Researcher: The target is thioredoxin from Moritella.

Target sequence: MNKDIFNVTDASFAQDVLESDVPVVVEFWAEWCEPCKLTGLNLVEAAGEYAGKIKVAKLDIGDNVSTQNKFDVRGVPTLMLFKKGKVEATSVGAMSKMKIFSFIDSAI

Starting nanobody, numbered sequentially along the chain: EVQLQASGGGLVQAGGSLRLSCAASGSFFVIAYWAWYRQSPGKERELVAKSLRRGTEYADSVKGRFTISNDAAKNTVDLQMNSLKPEDTAVYYCNAEYYTRRTDYYELRDVWGQGTQVTVSS

Structure prediction before any mutation:
Amino acid sequence: MNKDIFNVTDASFAQDVLESDVPVVVEFWAEWCEPCKLTGLNLVEAAGEYAGKIKVAKLDIGDNVSTQNKFDVRGVPTLMLFKKGKVEATSVGAMSKMKIFSFIDSAI
Amino acid sequence: EVQLQASGGGLVQAGGSLRLSCAASGSFFVIAYWAWYRQSPGKERELVAKSLRRGTEYADSVKGRFTISNDAAKNTVDLQMNSLKPEDTAVYYCNAEYYTRRTDYYELRDVWGQGTQVTVSS
Repeated sequence: MNKDIFNVTDASFAQDVLESDVPVVVEFWAEWCEPCKLTGLNLVEAAGEYAGKIKVAKLDIGDNVSTQNKFDVRGVPTLMLFKKGKVEATSVGAMSKMKIFSFIDSAI
Repeated sequence: EVQLQASGGGLVQAGGSLRLSCAASGSFFVIAYWAWYRQSPGKERELVAKSLRRGTEYADSVKGRFTISNDAAKNTVDLQMNSLKPEDTAVYYCNAEYYTRRTDYYELRDVWGQGTQVTVSS
């Protein structure tokens, strides 16, 4: 199991993401979403590469409808980077490792 | 494209029951959420019941009397309406949110069925 990526929920999102001292990259995903699996694997590498600089989290949109609606997530996979409690960047669709690194670098 | 077909409305006396049904057809990957809304003349459309992956929501005015249920294999949703009151008279609409596949992501969309009239007489 991936120890470098946090699972977050509707109940934990504010504490773990919005109130975080460092930027948080959140993947919005679903169990049936095959492109989400590839993006998730690449996010493991990003969590390691940016250790100490960011946190990486995942939110299952099937179980966490309130957060999905709050941020108007209409596609999976979706990456959002949260910085100081606000959405700094958003990307929809599967992402390669290099695209994830560029996404993070442009926003931190 | 996705279409919803609702049925089961009609005229019923107060205290009676009706069962509404709604079926999805067309090109979609999965129905994520089902809902029933209703609208009386001169009023805004209101949520009656919503079926989520984990649980259901009901308007306070129908709680205990109406039951939403769905059949994922048939892609249908039903609304069992018991102990009907004249105040339940409205056009009832089914609504679904569904995912459709794009090249490298799944996209959430929504669709509405045609309204079906429910009339509850004294």

With no lab measurements involved, every structure and outcome here is a computed prediction.

What do R101→I and Y105→M do in the nanobody's CDR3?

Modeller: The design underperforms in silico, so the starting sequence remains the current lead. R101 rests against target P35, which isoleucine only grazes. Methionine keeps Y105's contact with target V92 but trades G93 for G75. Elsewhere, binder F29 leaves target W32, R53 loses its salt bridge to target D60, and D104 loses a hydrogen bond to target A94.

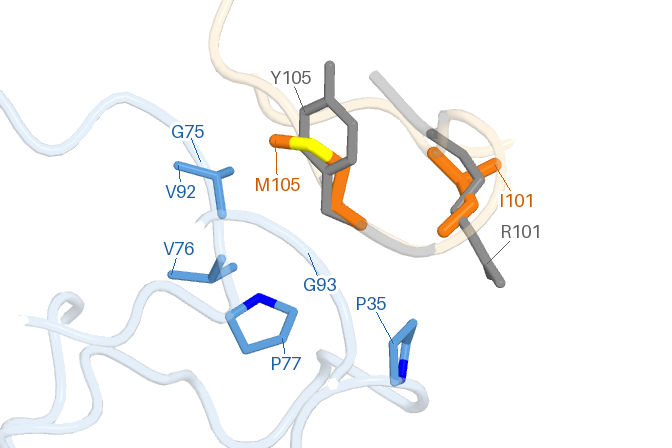
Y105→M and R101→I near target P35, G75, V92 and G93, with old side chains gray, new ones orange and target residues blue. Only one of the repeated predictions is pictured each time, with dashes for its possible hydrogen bonds; the discussion ignores those that don't recur across predictions.

Researcher: What about R53→K in CDR2, with D104→G and L108→R in CDR3?

Modeller: This comes out ahead in the prediction and becomes the current lead. Lysine preserves the salt bridges to the target's acidic E31, D60 and D63, and adds a backbone hydrogen bond to G62. Glycine gives up aspartate's side-chain contacts but retains the backbone pairing with target A94. R108 keeps leucine's backbone bond to target R74, while its long, polar side chain adds hydrogen bonds to N69 and the V73 backbone. Those may help, though the three substitutions share the credit.

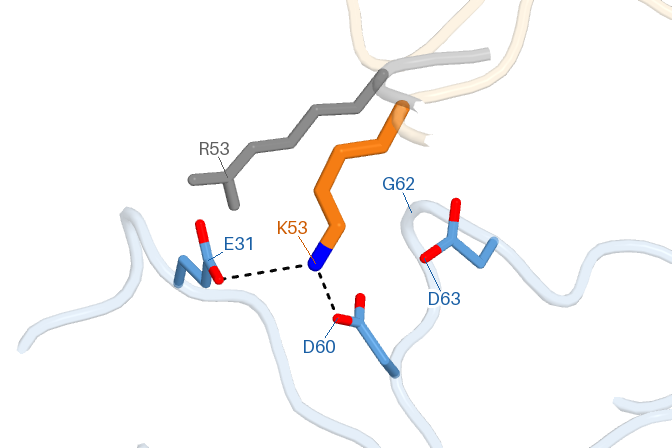
R53→K beside target E31, D60, G62 and D63, with the old binder laid onto the new pose.

Researcher: On that lead, how do K53→H, Y99→V and R108→Q fare?

Modeller: They rank far worse, and the binder has no reliable placement. In the lead, K53 faces the acidic patch, Y99 in CDR3 covers target W32, I61 and V76, and R108 supplies several hydrogen bonds. A mostly neutral histidine, a small valine and a shorter glutamine could weaken all three sites.

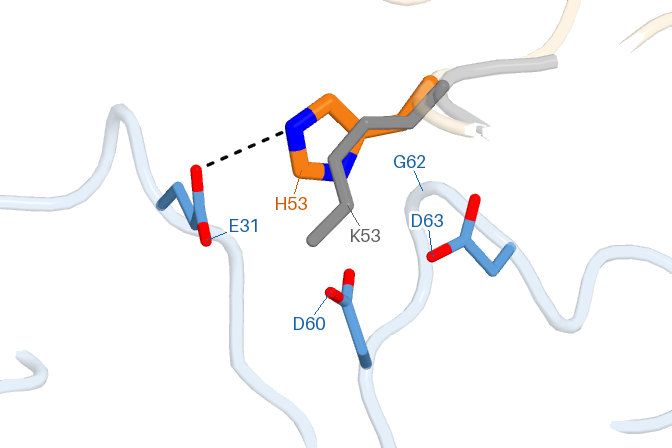
K53→H near target E31, D60, G62 and D63.

Researcher: And F29→L and Y33→R in CDR1, together with R108→L?

Modeller: The calculation disfavors them. L29 still meets target W32, and R33 keeps the contact with target V65 while adding a hydrogen bond to Q68. Leucine at 108 holds target R74, but its hydrocarbon side chain cannot bond to N69 or V73. Binder K53 and R54 also lose backbone bonds to the target, so the cost may be shared.

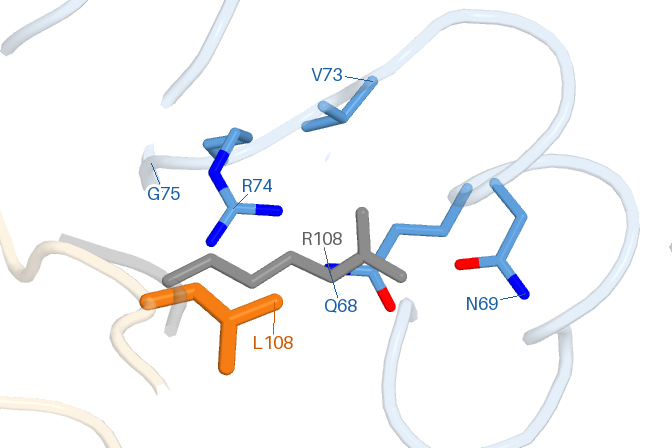
R108→L beside target Q68, N69, V73 and R74.

Researcher: Suppose the lead takes R54→K in CDR2, plus G104→R and Y106→R.

Modeller: Predicted affinity is much lower, with no dependable pose. The lead's Y106 lies against target W32, C33 and P35 and pairs its backbone with V76. That largely nonpolar surface plausibly suits a ring better than a charge. However, the substitutions also alter the residues contacting target D63 and A94.

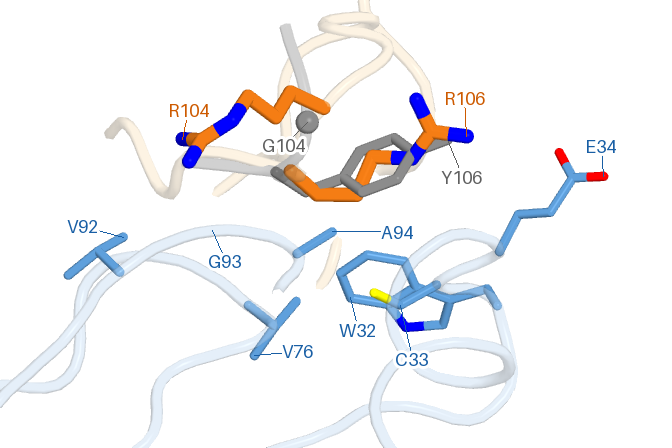
Y106→R and G104→R near target W32, C33, V76, G93 and A94.

Researcher: What happens with L52→Q in CDR2 and R108→N?

Modeller: The design falls far behind in the prediction, and its position on the target is uncertain. Asparagine is probably too short to reproduce arginine's hydrogen bonds. L52 only brushes target G62, D63 and V65, so its contacts say little about any cost of replacing it.

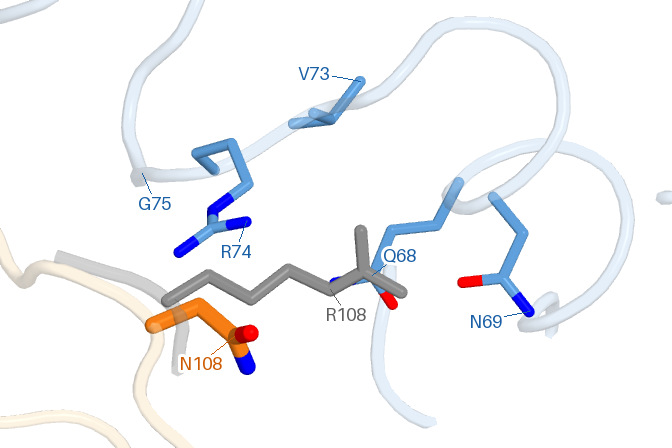
R108→N near target Q68, N69, V73 and R74.

Researcher: How about Y33→Q, Y99→W and, also in CDR3, T103→V?

Modeller: It ranks about level, leaving the current lead in place. Tryptophan's larger ring keeps target W32, I61 and V76 and extends to R74 and G75, but gives up tyrosine's hydrogen bond to Q68. Q33 leaves target V65, and position 103 has no stable contact either way. Binder K53 loses its bonds to target E31, D60 and G62. Gains and losses may cancel.

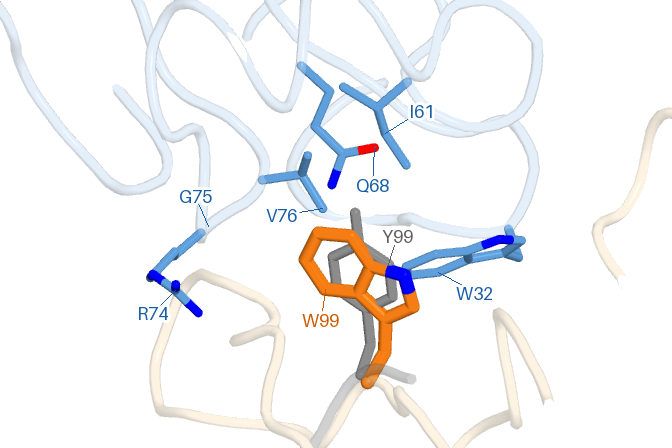
Y99→W among target W32, I61, Q68, R74, G75 and V76.

Researcher: What of L52→Y, Y99→R and Y106→H?

Modeller: These are strongly disfavored by the calculation, which yields no trustworthy pose. Both tyrosines around target W32 give way to more polar residues, probably a poor match for that hydrophobic surface. The bulkier residue at 52 could contribute too.

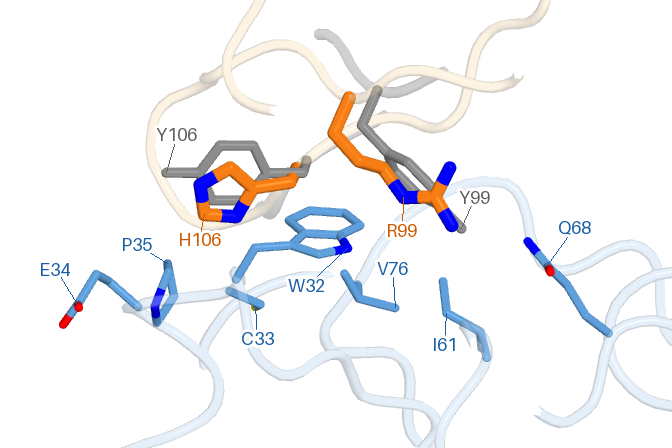
Y106→H and Y99→R near target W32, C33, P35, I61 and V76.

Researcher: And Y99→W alongside F28→G in CDR1 and T100→L in CDR3?

Modeller: This outperforms in silico, and all three carry forward in the current lead. W99 spreads across target W32, I61, Q68, R74, G75 and V76, a broader footprint than tyrosine's. Positions 28 and 100 have no lasting target contact before or after. Binder F29 and Y33 lose their contacts, and K53 loses target E31. Since W99 only ties with its earlier companions, context seems to matter, perhaps through loop shape.

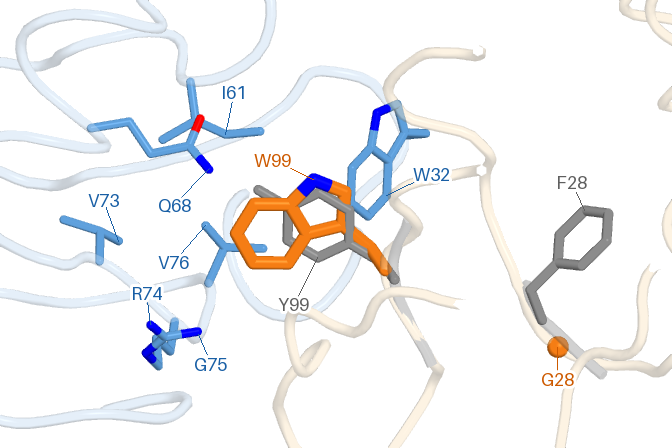
Y99→W and F28→G, with target W32, I61, Q68, R74, G75 and V76.

Researcher: From there, what do G28→F, K53→R and L100→I do?

Modeller: The design ranks worse. Positions 28 and 100 still stay clear of the target. R53 adds a salt bridge to target D60, and binder F29, R54 and Y106 gain contacts, while W99 loses target R74. The contacts do not readily explain the decline.

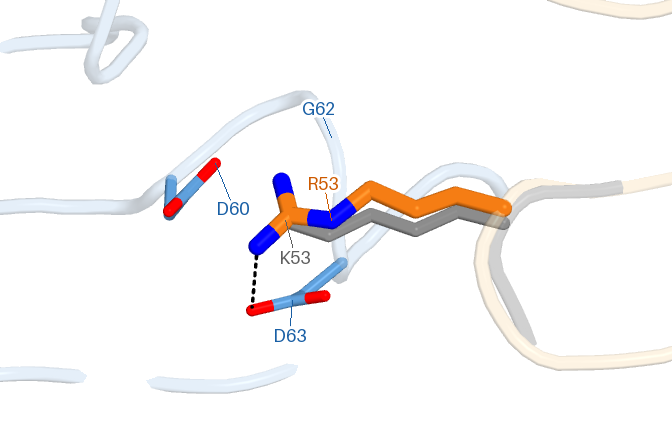
K53→R beside target D60, G62 and D63.

Researcher: How does the lead respond to G104→S and R108→Q?

Modeller: Predicted affinity is lower. Serine keeps the backbone bond to target A94 and adds nothing. Glutamine removes a positive charge from beside target R74 and hydrogen-bonds to Q68 and R74, but loses N69 and the V73 backbone. Arginine's reach may be worth more than relief from that repulsion.

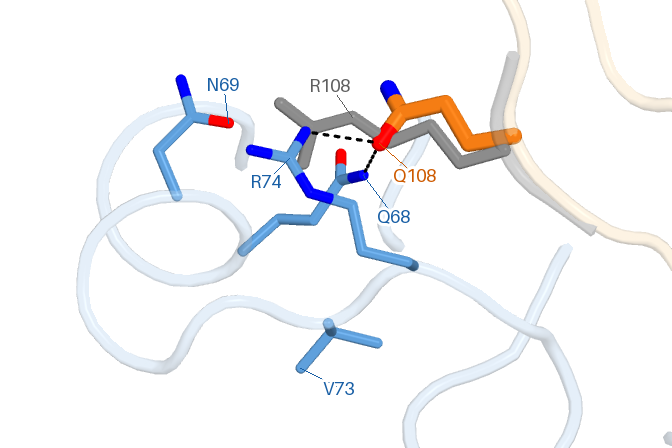
R108→Q beside target Q68, N69, V73 and R74.

Researcher: What about K53→R, W99→L and R108→L together?

Modeller: They come out behind in the prediction. Leucine at 99 abandons tryptophan's whole patch and touches only target A30, while binder Y106 loses target W32. L108 settles against target I61 and V73 through V76, but without arginine's side-chain hydrogen bonds. R53 gains salt bridges to target E31 and D60, apparently not enough to compensate.

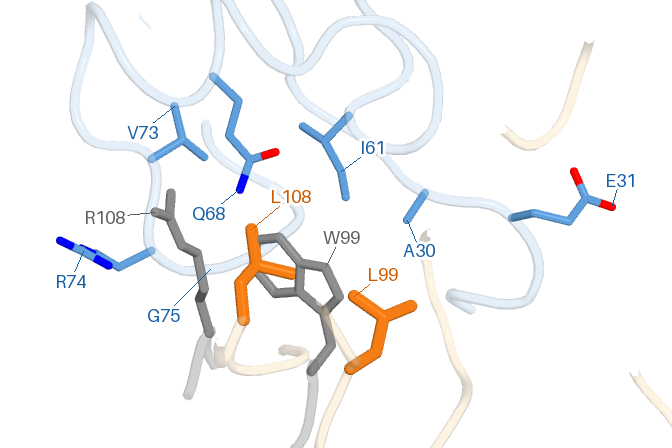
R108→L and W99→L near target A30, I61, V73, R74 and G75.

Researcher: And R54→D, G104→R and R108→N?

Modeller: That combination underperforms in silico. Position 54 still only skims target D63, now with a like charge. R104 adds contact with target G93 and another hydrogen bond to A94. N108 bonds to target R74 but loses N69 and V73. A pose survives here, hinting that R104 and N108 do not by themselves explain the earlier losses of placement.

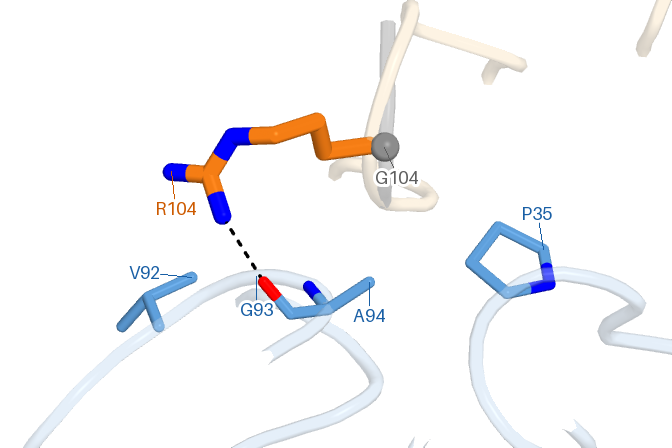
G104→R near target P35, V92, G93 and A94.

Researcher: What comes of V30→R in CDR1, with G104→F and E107→W in CDR3?

Modeller: The calculation disfavors this design. R30 touches target W32 as valine does. F104 keeps its backbone bond and leans on target A94. W107 covers target R74, G75 and V92, where glutamate only grazes R74. Added contact does not explain the drop; losing glycine's flexibility or glutamate's charge near R74 might.

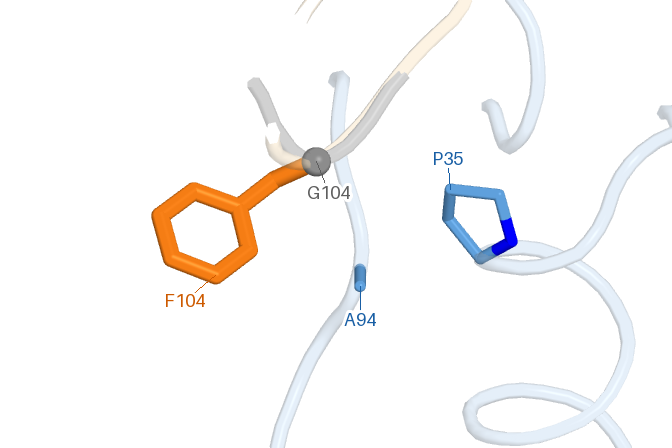
G104→F beside target P35 and A94.

Researcher: How do A32→S and Y33→I in the binder's CDR1 fare?

Modeller: Predicted affinity is higher, making this the current lead. Position 32 makes no consistent contact either way, and I33 just brushes target V65, which tyrosine no longer reaches. The gains lie elsewhere: K53 regains its salt bridge to target D60, R54 sits against D63, and R108 hydrogen-bonds to Q68. The pair may act indirectly, by letting the other loops seat better.

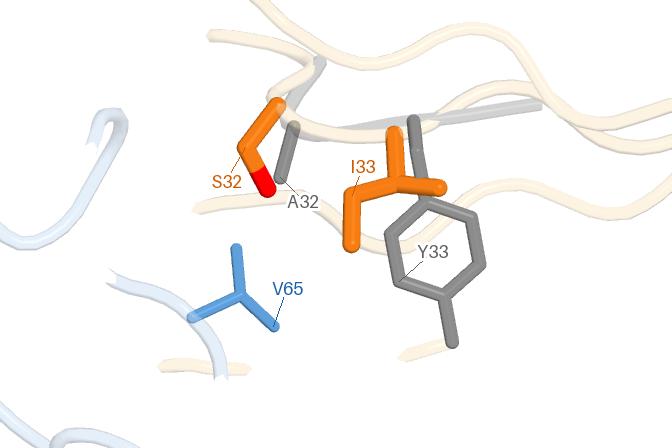
Y33→I and A32→S, with target V65.

Researcher: On that design, what about R54→Y, Y105→Q and Y106→L?

Modeller: It ranks much worse. Neutral tyrosine loses R54's salt bridge to target D63, and Q105 only skims target V92. L106 leaves target W32 and C33, and its backbone pairs with R74 instead of V76, suggesting that the loop has slipped. Binder W99 and R108 also lose contacts with target Q68.

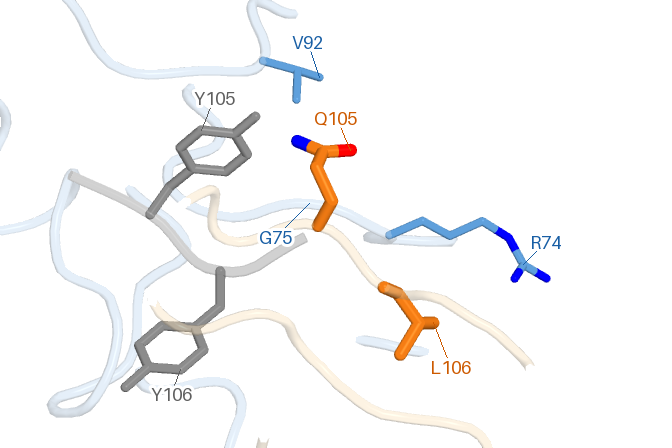
Y106→L and Y105→Q near target R74, G75 and V92, with the old binder laid onto the new pose.

Researcher: And Y106→L combined with E107→R and R108→I?

Modeller: This underperforms by a wide margin in silico. Here L106 keeps tyrosine's contacts and adds target P35, so touching the same residues is no guarantee. R107 puts a positive charge near target R74. I108 retains the backbone pairing with R74 but loses the hydrogen bonds to Q68, N69 and V73, the clearest visible cost.

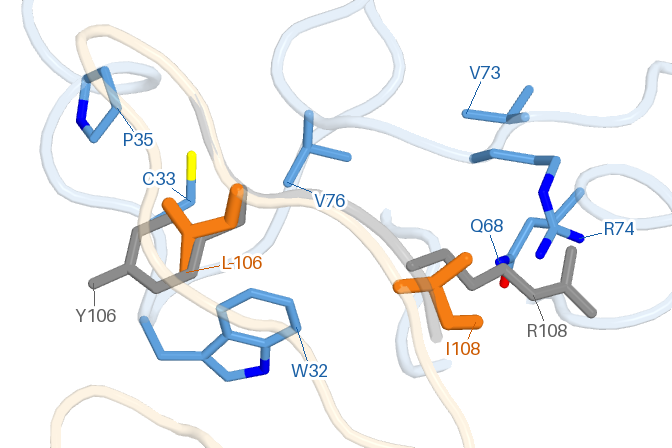
Y106→L and R108→I among target W32, C33, P35, Q68, R74 and V76.

Researcher: What happens with Y106→T, E107→G and R108→I?

Modeller: Predicted affinity is far lower, and no credible pose emerges. Threonine offers little surface to cover target W32, isoleucine lacks arginine's polar tip, and glycine may loosen the strand between them.

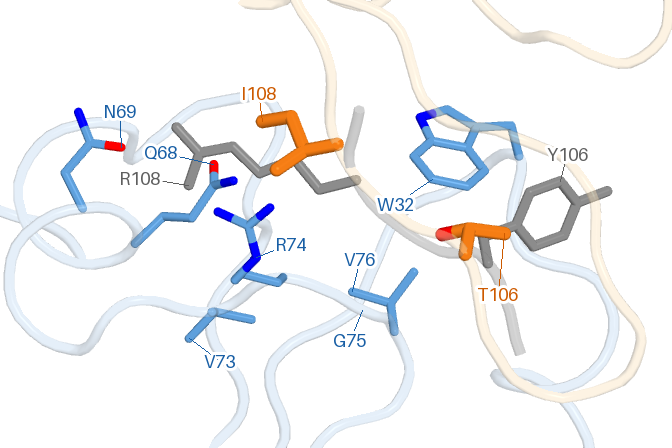
R108→I and Y106→T near target W32, Q68, N69, R74 and V76.

Researcher: How about G104→L, Y105→D and Y106→G?

Modeller: The design lands well behind in the prediction, without a reliable placement. In the lead, this stretch pairs with the backbone of target A94 and V76, while its rings meet V92, W32 and C33. Removing both rings and putting a charge beside V92 plausibly undermines that fit.

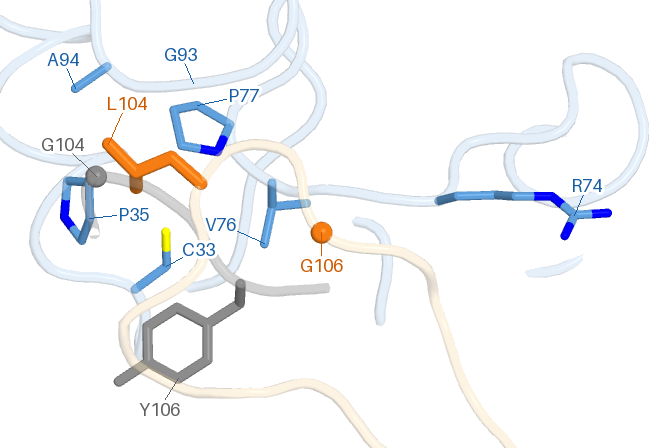
Y106→G and G104→L near target C33, P35, V76 and A94, with the variant laid onto the earlier design's pose.

Researcher: Which design is best overall?

Modeller: The one carrying F28→G, A32→S, Y33→I, R53→K, Y99→W, T100→L, D104→G and L108→R. It ranks far better than the start, with a confidently predicted interface.

Final sequence: EVQLQASGGGLVQAGGSLRLSCAASGSGFVISIWAWYRQSPGKERELVAKSLKRGTEYADSVKGRFTISNDAAKNTVDLQMNSLKPEDTAVYYCNAEYWLRRTGYYERRDVWGQGTQVTVSS

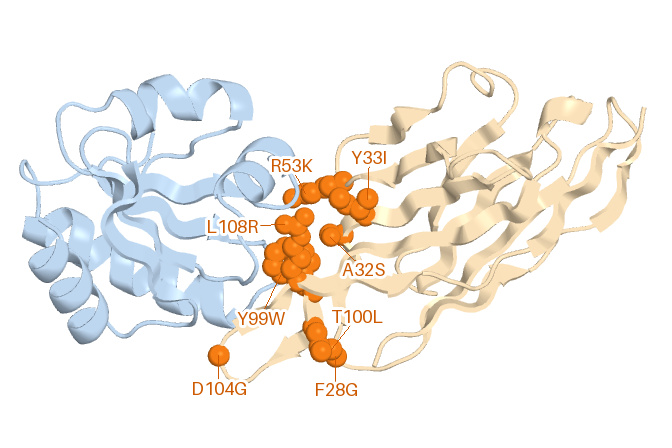
The final complex, with the target pale blue, the binder pale orange and side chains that differ from the start as orange spheres.

Researcher: What does this target want from a binder?

Modeller: The predictions favor a CDR3 whose backbone pairs with target R74, V76 and A94 through binder positions 108, 106 and 104. Around it they favor aromatic rings: W99 across target W32, I61 and R74 through V76, Y106 against W32 and C33, and Y105 on V92. Binder V30 also meets target W32. Position 108 does best with arginine's long hydrogen-bonding side chain, reaching target Q68, N69 and V73, and position 104 with glycine. In CDR2, positive K53 and R54 complement the target's acidic D60 and D63 patch.

The predictions disfavor small or charged residues at 99, loss of positive charge in CDR2, and bulk added merely to gain contact. Every design replacing Y106 falls far behind, and every one replacing R108 falls behind. Because substitutions always come in groups, these preferences for individual positions remain inferences.